Researcher: The target is a HigA2-like helix-turn-helix domain-containing protein from Pseudomonadota; proteins of this family typically bind DNA. Its sequence: MKNTKSVHITPVGGNVFLDLGFEPKEAALLKANSDRIISEKLAIKDSLMTELSVWIDTKKLKQAEAAEILGVTRPRVSDVINKKAFKFTIDALVDMLARTGKHVHLSVH
The binder is an antibody Fv, with a heavy chain (HC) and a light chain (LC), each numbered sequentially from its first residue. The starting sequences: VH: QVQLVQSGAELKKPGASVKLSCKASGYTFTDYDISWVKQATGQGLEWIGEIFLEEDGSYYNEKFKGRATLTADKSTSTAYMELRSLRSEDSAVYFCAREGDTGTLGIWGTGTTVTVSS VL: DIQMTQSPSSLSASVGDRVTITCKASDHINNDLAWYQQKPGQAPRLLISGASSLQTGVPSRFSGSGTGKDYTLTISSLQPEDFATYYCQQDRTPQVTFGGGTKVEIK

Backbone model:
Amino acid sequence: MKNTKSVHITPVGGNVFLDLGFEPKEAALLKANSDRIISEKLAIKDSLMTELSVWIDTKKLKQAEAAEILGVTRPRVSDVINKKAFKFTIDALVDMLARTGKHVHLSVH
Amino acid sequence: QVQLVQSGAELKKPGASVKLSCKASGYTFTDYDISWVKQATGQGLEWIGEIFLEEDGSYYNEKFKGRATLTADKSTSTAYMELRSLRSEDSAVYFCAREGDTGTLGIWGTGTTVTVSS
Amino acid sequence: DIQMTQSPSSLSASVGDRVTITCKASDHINNDLAWYQQKPGQAPRLLISGASSLQTGVPSRFSGSGTGKDYTLTISSLQPEDFATYYCQQDRTPQVTFGGGTKVEIK
């Protein structure tokens, strides 16, 4: 099973690195870095979905019309509008944006 | 018409496995995700998981992770749910459901009854 | 996980009564709330998606409302075919959860 695993959510306030036996200071740093990576991925998806939603609004598209242009089904357009990031990969959202005529550029600092 | 035809009733012993099928027709199978839902007799609905058919992925309810496996055969338009290490509390009706146009469970199969008894 | 607390767990009502069922989420679900009807021996039927959007073929006496954590299903004038169990469901998160159900019975 290497498709999408179920989302594992560490209990609120928990640190999986402590459970794996890392010393407390190192476990805190590892958790902070892991949380940052997750947050950055979600922020990217949110930005991409926001651009798609703005495009849908600006063009005054119904969801069925948007789905046809974006090359997806109607539920996926609804998921974009409702910002359900877990339904998409970054790759899929970039593909959808390309179909709007927008160009996606990535900056890393 | 969109239909989800589920496999027939199963009688199993504790510790066995069961693999339930859900054959879809009337639409393009890979266009919509399929969820599985458990309902024990006289009880509420409990989501087991969802399989994504376009991008190949799945999400599981944590209670079933490790025992449930969702798969699909795109050539036969059939989704499957396997439940391993059966216990008496796994006795229930199991529904498959296809997402609707807004991503809720818009179309349901008729359910498959699984009975686990010693 | 987001817990869905549905109330009441059961109620008795007469044909023509106005029935209100509530569903409270443990966290904000931004209207990602569905209502289902289930009769004994049958699969659930989707009534309402997006908290308030009535599905095709569902009678207009059904309505949904609410925001944030607090949602309501209303049946404005109960009919004989409306005696059933009703469930709410959230899908704001990947961990989909249902309310415990409300059984609507003949008084």
Where does the binder sit?

Modeller: Everything here, poses and binding outcomes alike, is computed, not measured. The modelled site covers target residues T73 to P75, R76, N82 to K84, F86 to T89 and A92. It is rich in positive charge (R74, R76, K83, K84, K87), with nonpolar patches at P75, F86 and F88. The starting binder meets it with acids: HC D33 pairs with R76 and K87, HC E50 with K87, HC E99 with R76, HC D101 with R74, and LC D32 and D91 with K84. HC Y32 rests against P75 and HC Y59 against F86. This start is the first parent.

Researcher: Begin in CDR-H2 with HC D56N, which removes a negative charge. What happens?

Modeller: The swap is predicted to be harmless, and the parent stays. D56 only grazes target N3, and N56 has no lasting contact. With so little at stake, losing the charge probably costs little.

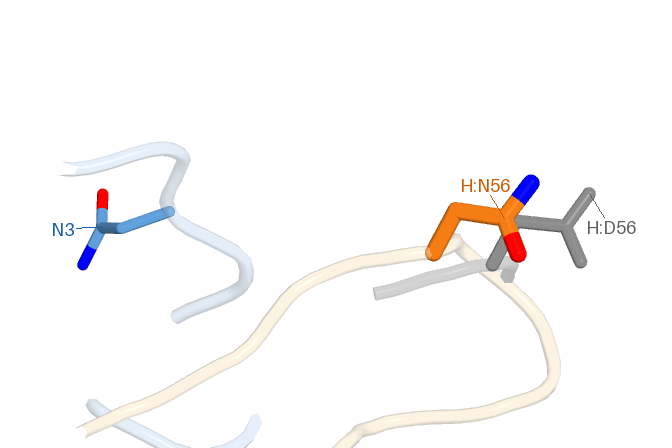
HC D56N, with the old side chain gray, the new one orange and target residue N3 blue. Only one of the repeated predictions is pictured each time, with dashes for its possible hydrogen bonds; the text goes by what most predictions agree on, which may be fewer bonds.

Researcher: Next is HC Y59P, also in CDR-H2: a large aromatic gives way to a small, rigid ring.

Modeller: This variant comes out level with the parent in the prediction, so the parent is kept. Y59 lies against target S6, V7 and F86, and its side chain hydrogen-bonds the backbone of F86. P59 keeps none of this, though the pose shifts. The lost contacts alone would suggest a penalty, so they don't explain the result.

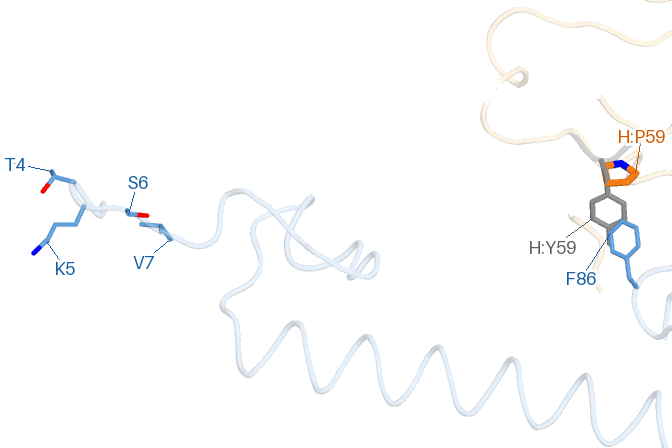
HC Y59P beside target residues T4, K5, S6, V7 and F86.

Researcher: Now a pair: HC F52A in CDR-H2 with LC R92F in CDR-L3.

Modeller: The pair is strongly disfavored by the calculation, and the parent stands. In the parent, F52 lightly touches target K87, while the side chain of LC R92 hydrogen-bonds the backbone of N82. The model offers no placement of the variant that can be trusted, so its contacts can't be read. F92 cannot make a side-chain hydrogen bond like R92's, and A52 is much smaller than F52, but the pair doesn't show which swap does the harm.

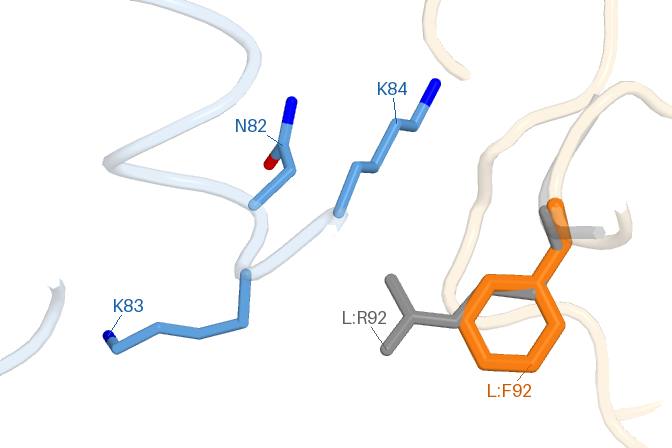
LC R92F laid onto the earlier design's pose, near target residues N82, K83 and K84.

Researcher: What about HC E55D, which keeps the charge but shortens the side chain?

Modeller: It is neither favored nor disfavored by the calculation, so the parent is unchanged. E55 just reaches target T89 and A92; D55 holds neither, and the pose moves a little. The shorter side chain may simply fall short of contacts that were weak already.

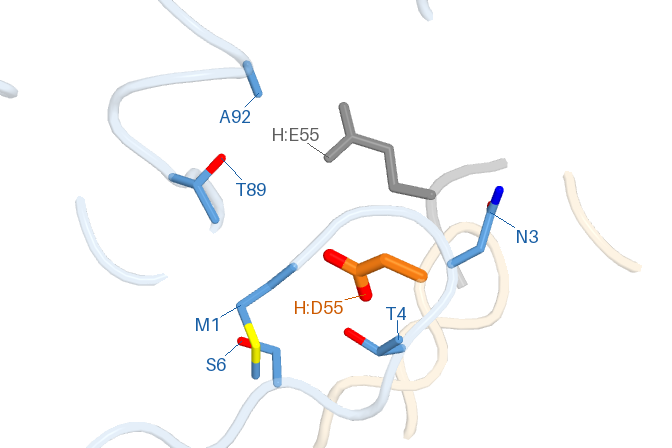
HC E55D near target residues M1, N3, T4, S6, T89 and A92.

Researcher: And HC S58T, a small polar residue for a slightly larger one?

Modeller: Predicted to be harmless; the parent remains. S58 brushes target T4 and K5, and T58 keeps no lasting contact. The position seems to sit at the edge of the interface.

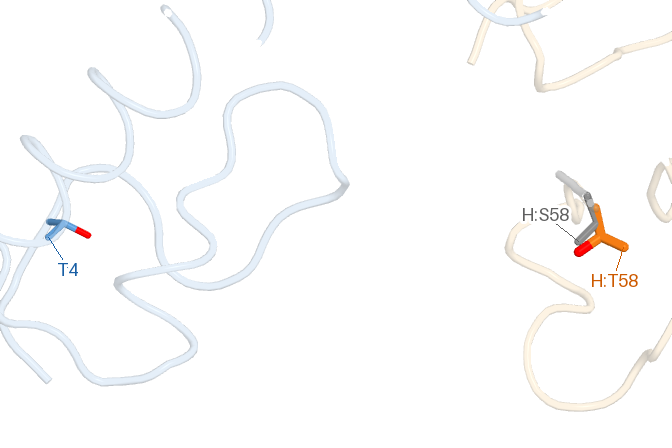
HC S58T beside target residue T4.

Researcher: In CDR-H1, try HC D31L/Y32F, which makes both positions less polar.

Modeller: The double variant lands even with the parent in the prediction and is not carried forward. L31 still lies against target T73, and F32 still lies against P75. HC K65 gains a hydrogen bond to the backbone of H8. Since F32 keeps its aromatic ring, contact with P75 probably doesn't depend on tyrosine's hydroxyl.

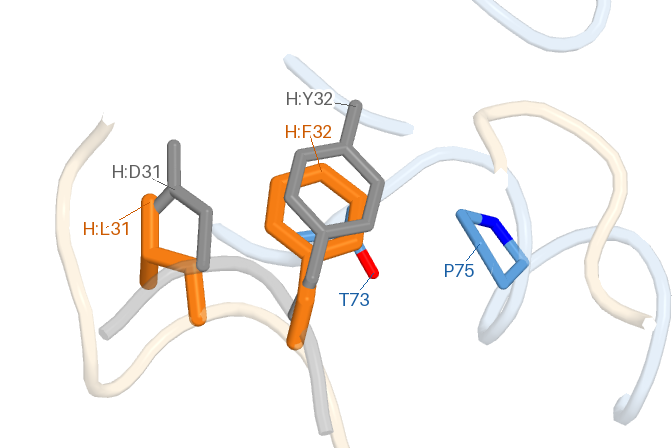
HC D31L/Y32F against target residues T73 and P75.

Researcher: HC E99Q, in CDR-H3, is nearly the same size but neutral. Does that matter?

Modeller: Yes, the swap is predicted to be harmful, and the parent stays. E99 rests on target P75 and forms a salt bridge with R76. Q99 can't form that salt bridge, which is a likely reason for the loss, although the variant's own pose is too uncertain to read.

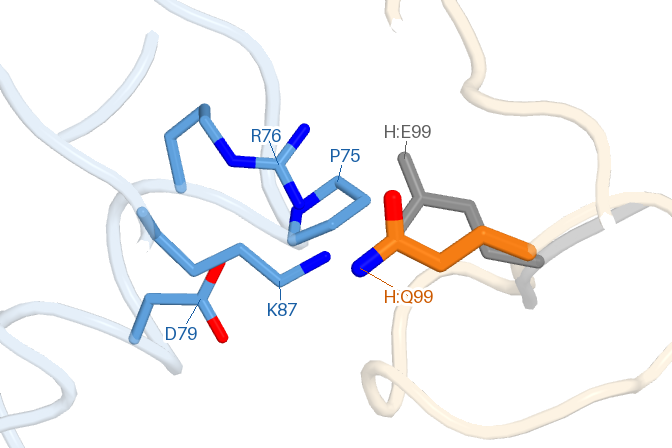
HC E99Q laid onto the earlier design's pose, near target residues P75, R76, D79 and K87.

Researcher: Back to position 58, this time with a nonpolar side chain: HC S58V.

Modeller: It comes out neither ahead nor behind in the prediction, leaving the parent in place. V58, like T58, loses the faint touch on target T4 and K5. Neither polar nor nonpolar replacements seem to matter much here.

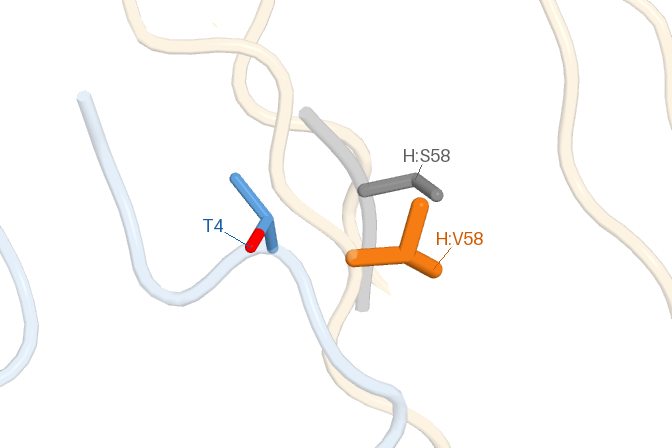
HC S58V beside target residue T4.

Researcher: HC D31Y puts a large aromatic in CDR-H1.

Modeller: The calculation rates it about equal to the parent, which is retained. Y31 lies against target T73, just as D31 does. That contact evidently doesn't need an acid.

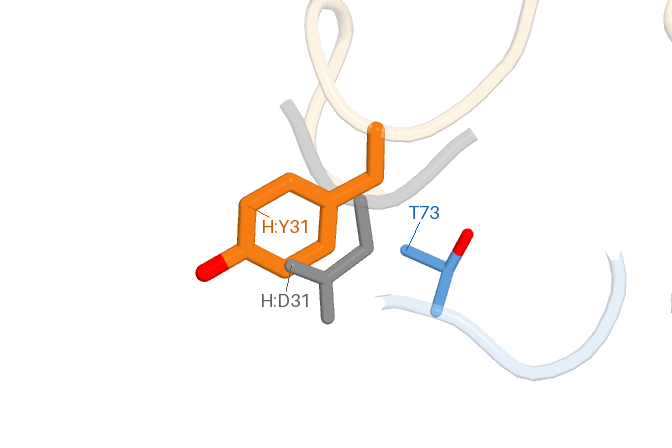
HC D31Y against target residue T73.

Researcher: Another pair: HC G57M in CDR-H2 with LC P94E in CDR-L3.

Modeller: This one is favored by the calculation and becomes the new parent. G57 has only slight contact with target N3 and T4, whereas M57 covers K87, F88 and T89. LC E94 stays against F86, as P94 does. The pose shifts, and HC Y32 lets go of P75. The long nonpolar side chain of M57 plausibly helps by adding contact, but the two swaps arrive together, so the gain can't be assigned to either.

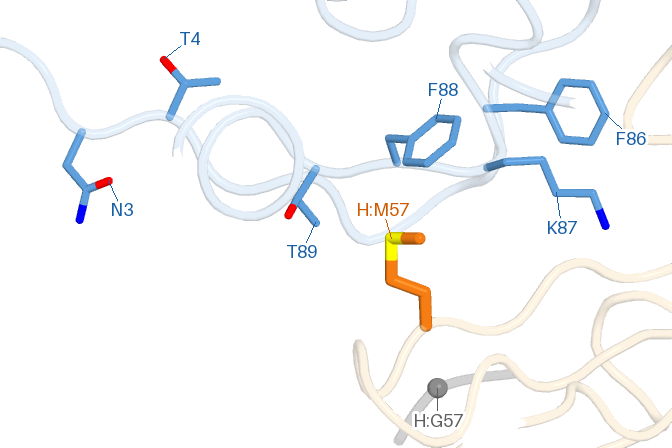
HC G57M near target residues N3, T4, F86, K87, F88 and T89.

Researcher: On that parent, HC F52D places an acid near a lysine. Is that a good trade?

Modeller: No, it falls far behind in the prediction, and the parent holds. F52 now lies firmly against target K87. The variant has no dependable pose, so there is no sign that D52 pairs with the lysine. Presumably a small charged group can't replace the nonpolar bulk of phenylalanine.

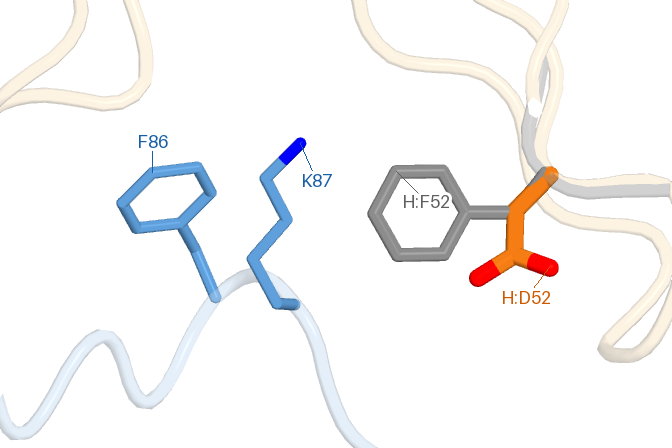
HC F52D laid onto the earlier design's pose, near target residues F86 and K87.

Researcher: HC G103S, in CDR-H3, adds a small hydroxyl side chain.

Modeller: Predicted to be harmless, so it isn't adopted. S103 hydrogen-bonds target R76 and D79, where G103 only skims P75. As the pose shifts, HC Y32 returns to P75 and HC D101 regains its salt bridge with R74, but HC E55 loses its hydrogen bond to T89 and M57 its contact there. Gains and losses may roughly cancel.

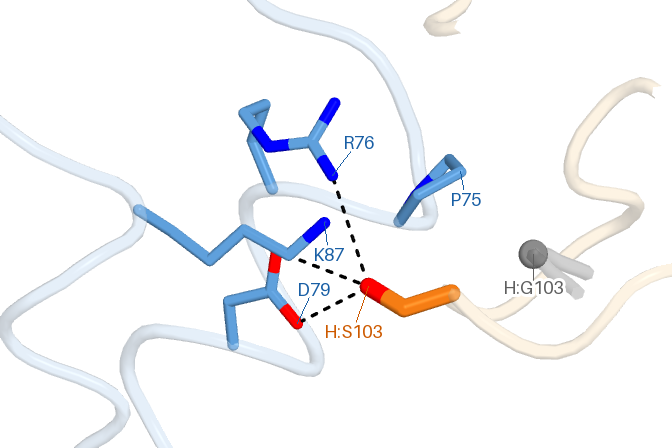
HC G103S near target residues P75, R76, D79 and K87.

Researcher: Position 52 again: HC F52P.

Modeller: It is disfavored by the calculation, and the parent stays. The binder adopts a different pose, in which P52 has only slight contact with target R76 and the packing against K87 is gone. Proline is smaller than phenylalanine and more rigid, which may be why it fails to fill the same place.

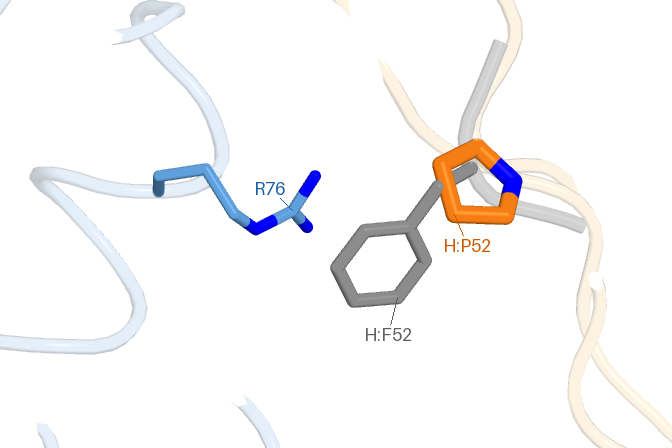
HC F52P, with the old binder laid onto the new pose, beside target residue R76.

Researcher: Now HC D31L alone, on the current parent.

Modeller: The swap is predicted to be helpful, and the variant takes over as parent. L31 makes lighter contact with target T73 than D31 does, and just reaches R76. HC Y32 settles on P75 again, while M57 gives up T89. These mixed changes don't clearly explain the gain.

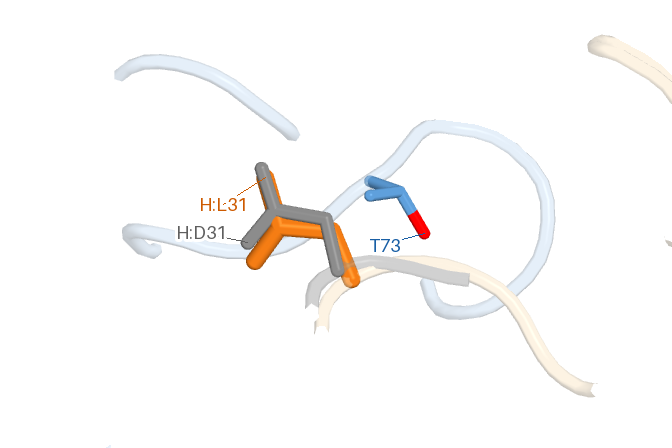
HC D31L beside target residue T73.

Researcher: HC E55F exchanges an acid for an aromatic in CDR-H2.

Modeller: The variant and the parent are predicted to be about equal, so the parent remains. E55 hydrogen-bonds target T89; F55 instead lies against R76, F88 and A92, and HC Y32 loses P75. One kind of contact seems to stand in for another.

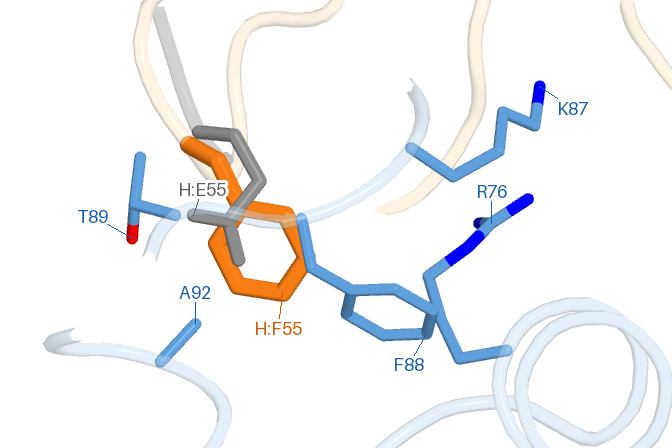
HC E55F near target residues R76, K87, F88, T89 and A92.

Researcher: One more at position 52: HC F52I, nonpolar but without the ring.

Modeller: It comes out ahead in the prediction and is the new parent. F52 touches both target F86 and K87; I52 keeps K87 alone, and HC Y32 again loses P75. The swap preserves nonpolar contact with K87, but fewer contacts overall don't explain why it does better than phenylalanine.

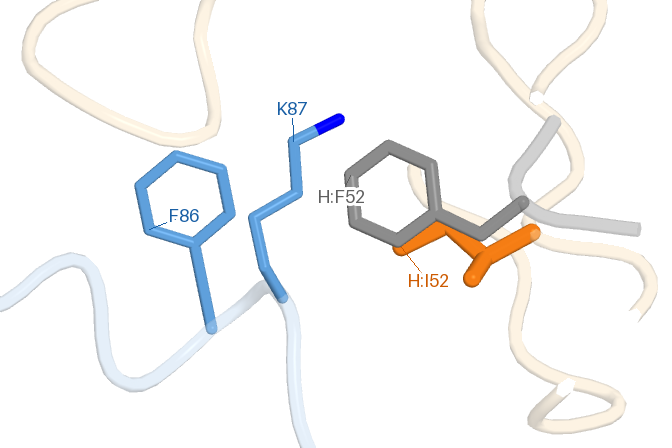
HC F52I against target residues F86 and K87.

Researcher: Last, HC T102D adds a negative charge in CDR-H3.

Modeller: This swap is predicted to be harmful, and the parent stays. Neither T102 nor D102 has a lasting target contact, so the contacts offer no reason.

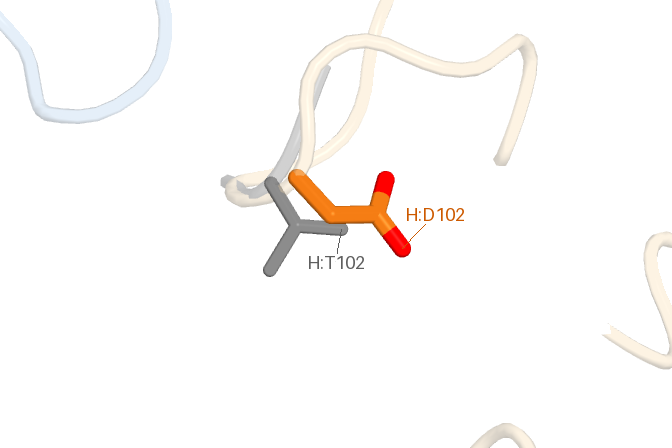
HC T102D, with no target residue close enough to be drawn.

Researcher: So which design ends up best?

Modeller: The F52I variant, which carries HC D31L, F52I and G57M with LC P94E. It is predicted to be far better than the start, though its modelled interface earns only moderate confidence. The final sequences: VH: QVQLVQSGAELKKPGASVKLSCKASGYTFTLYDISWVKQATGQGLEWIGEIILEEDMSYYNEKFKGRATLTADKSTSTAYMELRSLRSEDSAVYFCAREGDTGTLGIWGTGTTVTVSS VL: DIQMTQSPSSLSASVGDRVTITCKASDHINNDLAWYQQKPGQAPRLLISGASSLQTGVPSRFSGSGTGKDYTLTISSLQPEDFATYYCQQDRTEQVTFGGGTKVEIK

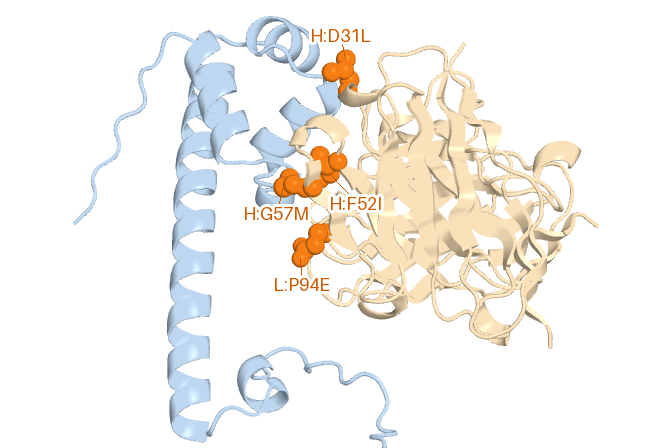
The whole final complex, with the target pale blue, the binder pale orange and the side chains that differ from the start as orange spheres.

Researcher: What does this target want from a binder?

Modeller: The predictions favor acids facing its basic residues. In the final model, HC D33 pairs with R76 and K87, HC E50 with K87, HC E99 with R76, and LC D32 and D91 with K84. Only E99 is tested, and neutral glutamine there is disfavored.

Acid isn't welcome everywhere, though. HC 52 favors a nonpolar side chain with some bulk against K87: isoleucine beats phenylalanine, while aspartate and proline fall behind. Alanine fails too, but only alongside LC R92F, so keeping LC R92, which hydrogen-bonds the backbone of N82, is a cautious choice. HC T102D is best avoided, for reasons the contacts don't show.

HC M57, against K87 and F88, and LC E94, against F86, are worth keeping together, since neither is tested alone. HC L31 helps on the later parent, yet with Y32F on the start it changes little. HC 55, 56, 58 and 103 tolerate the swaps tried, and so does HC 59, despite the contacts Y59 makes with F86.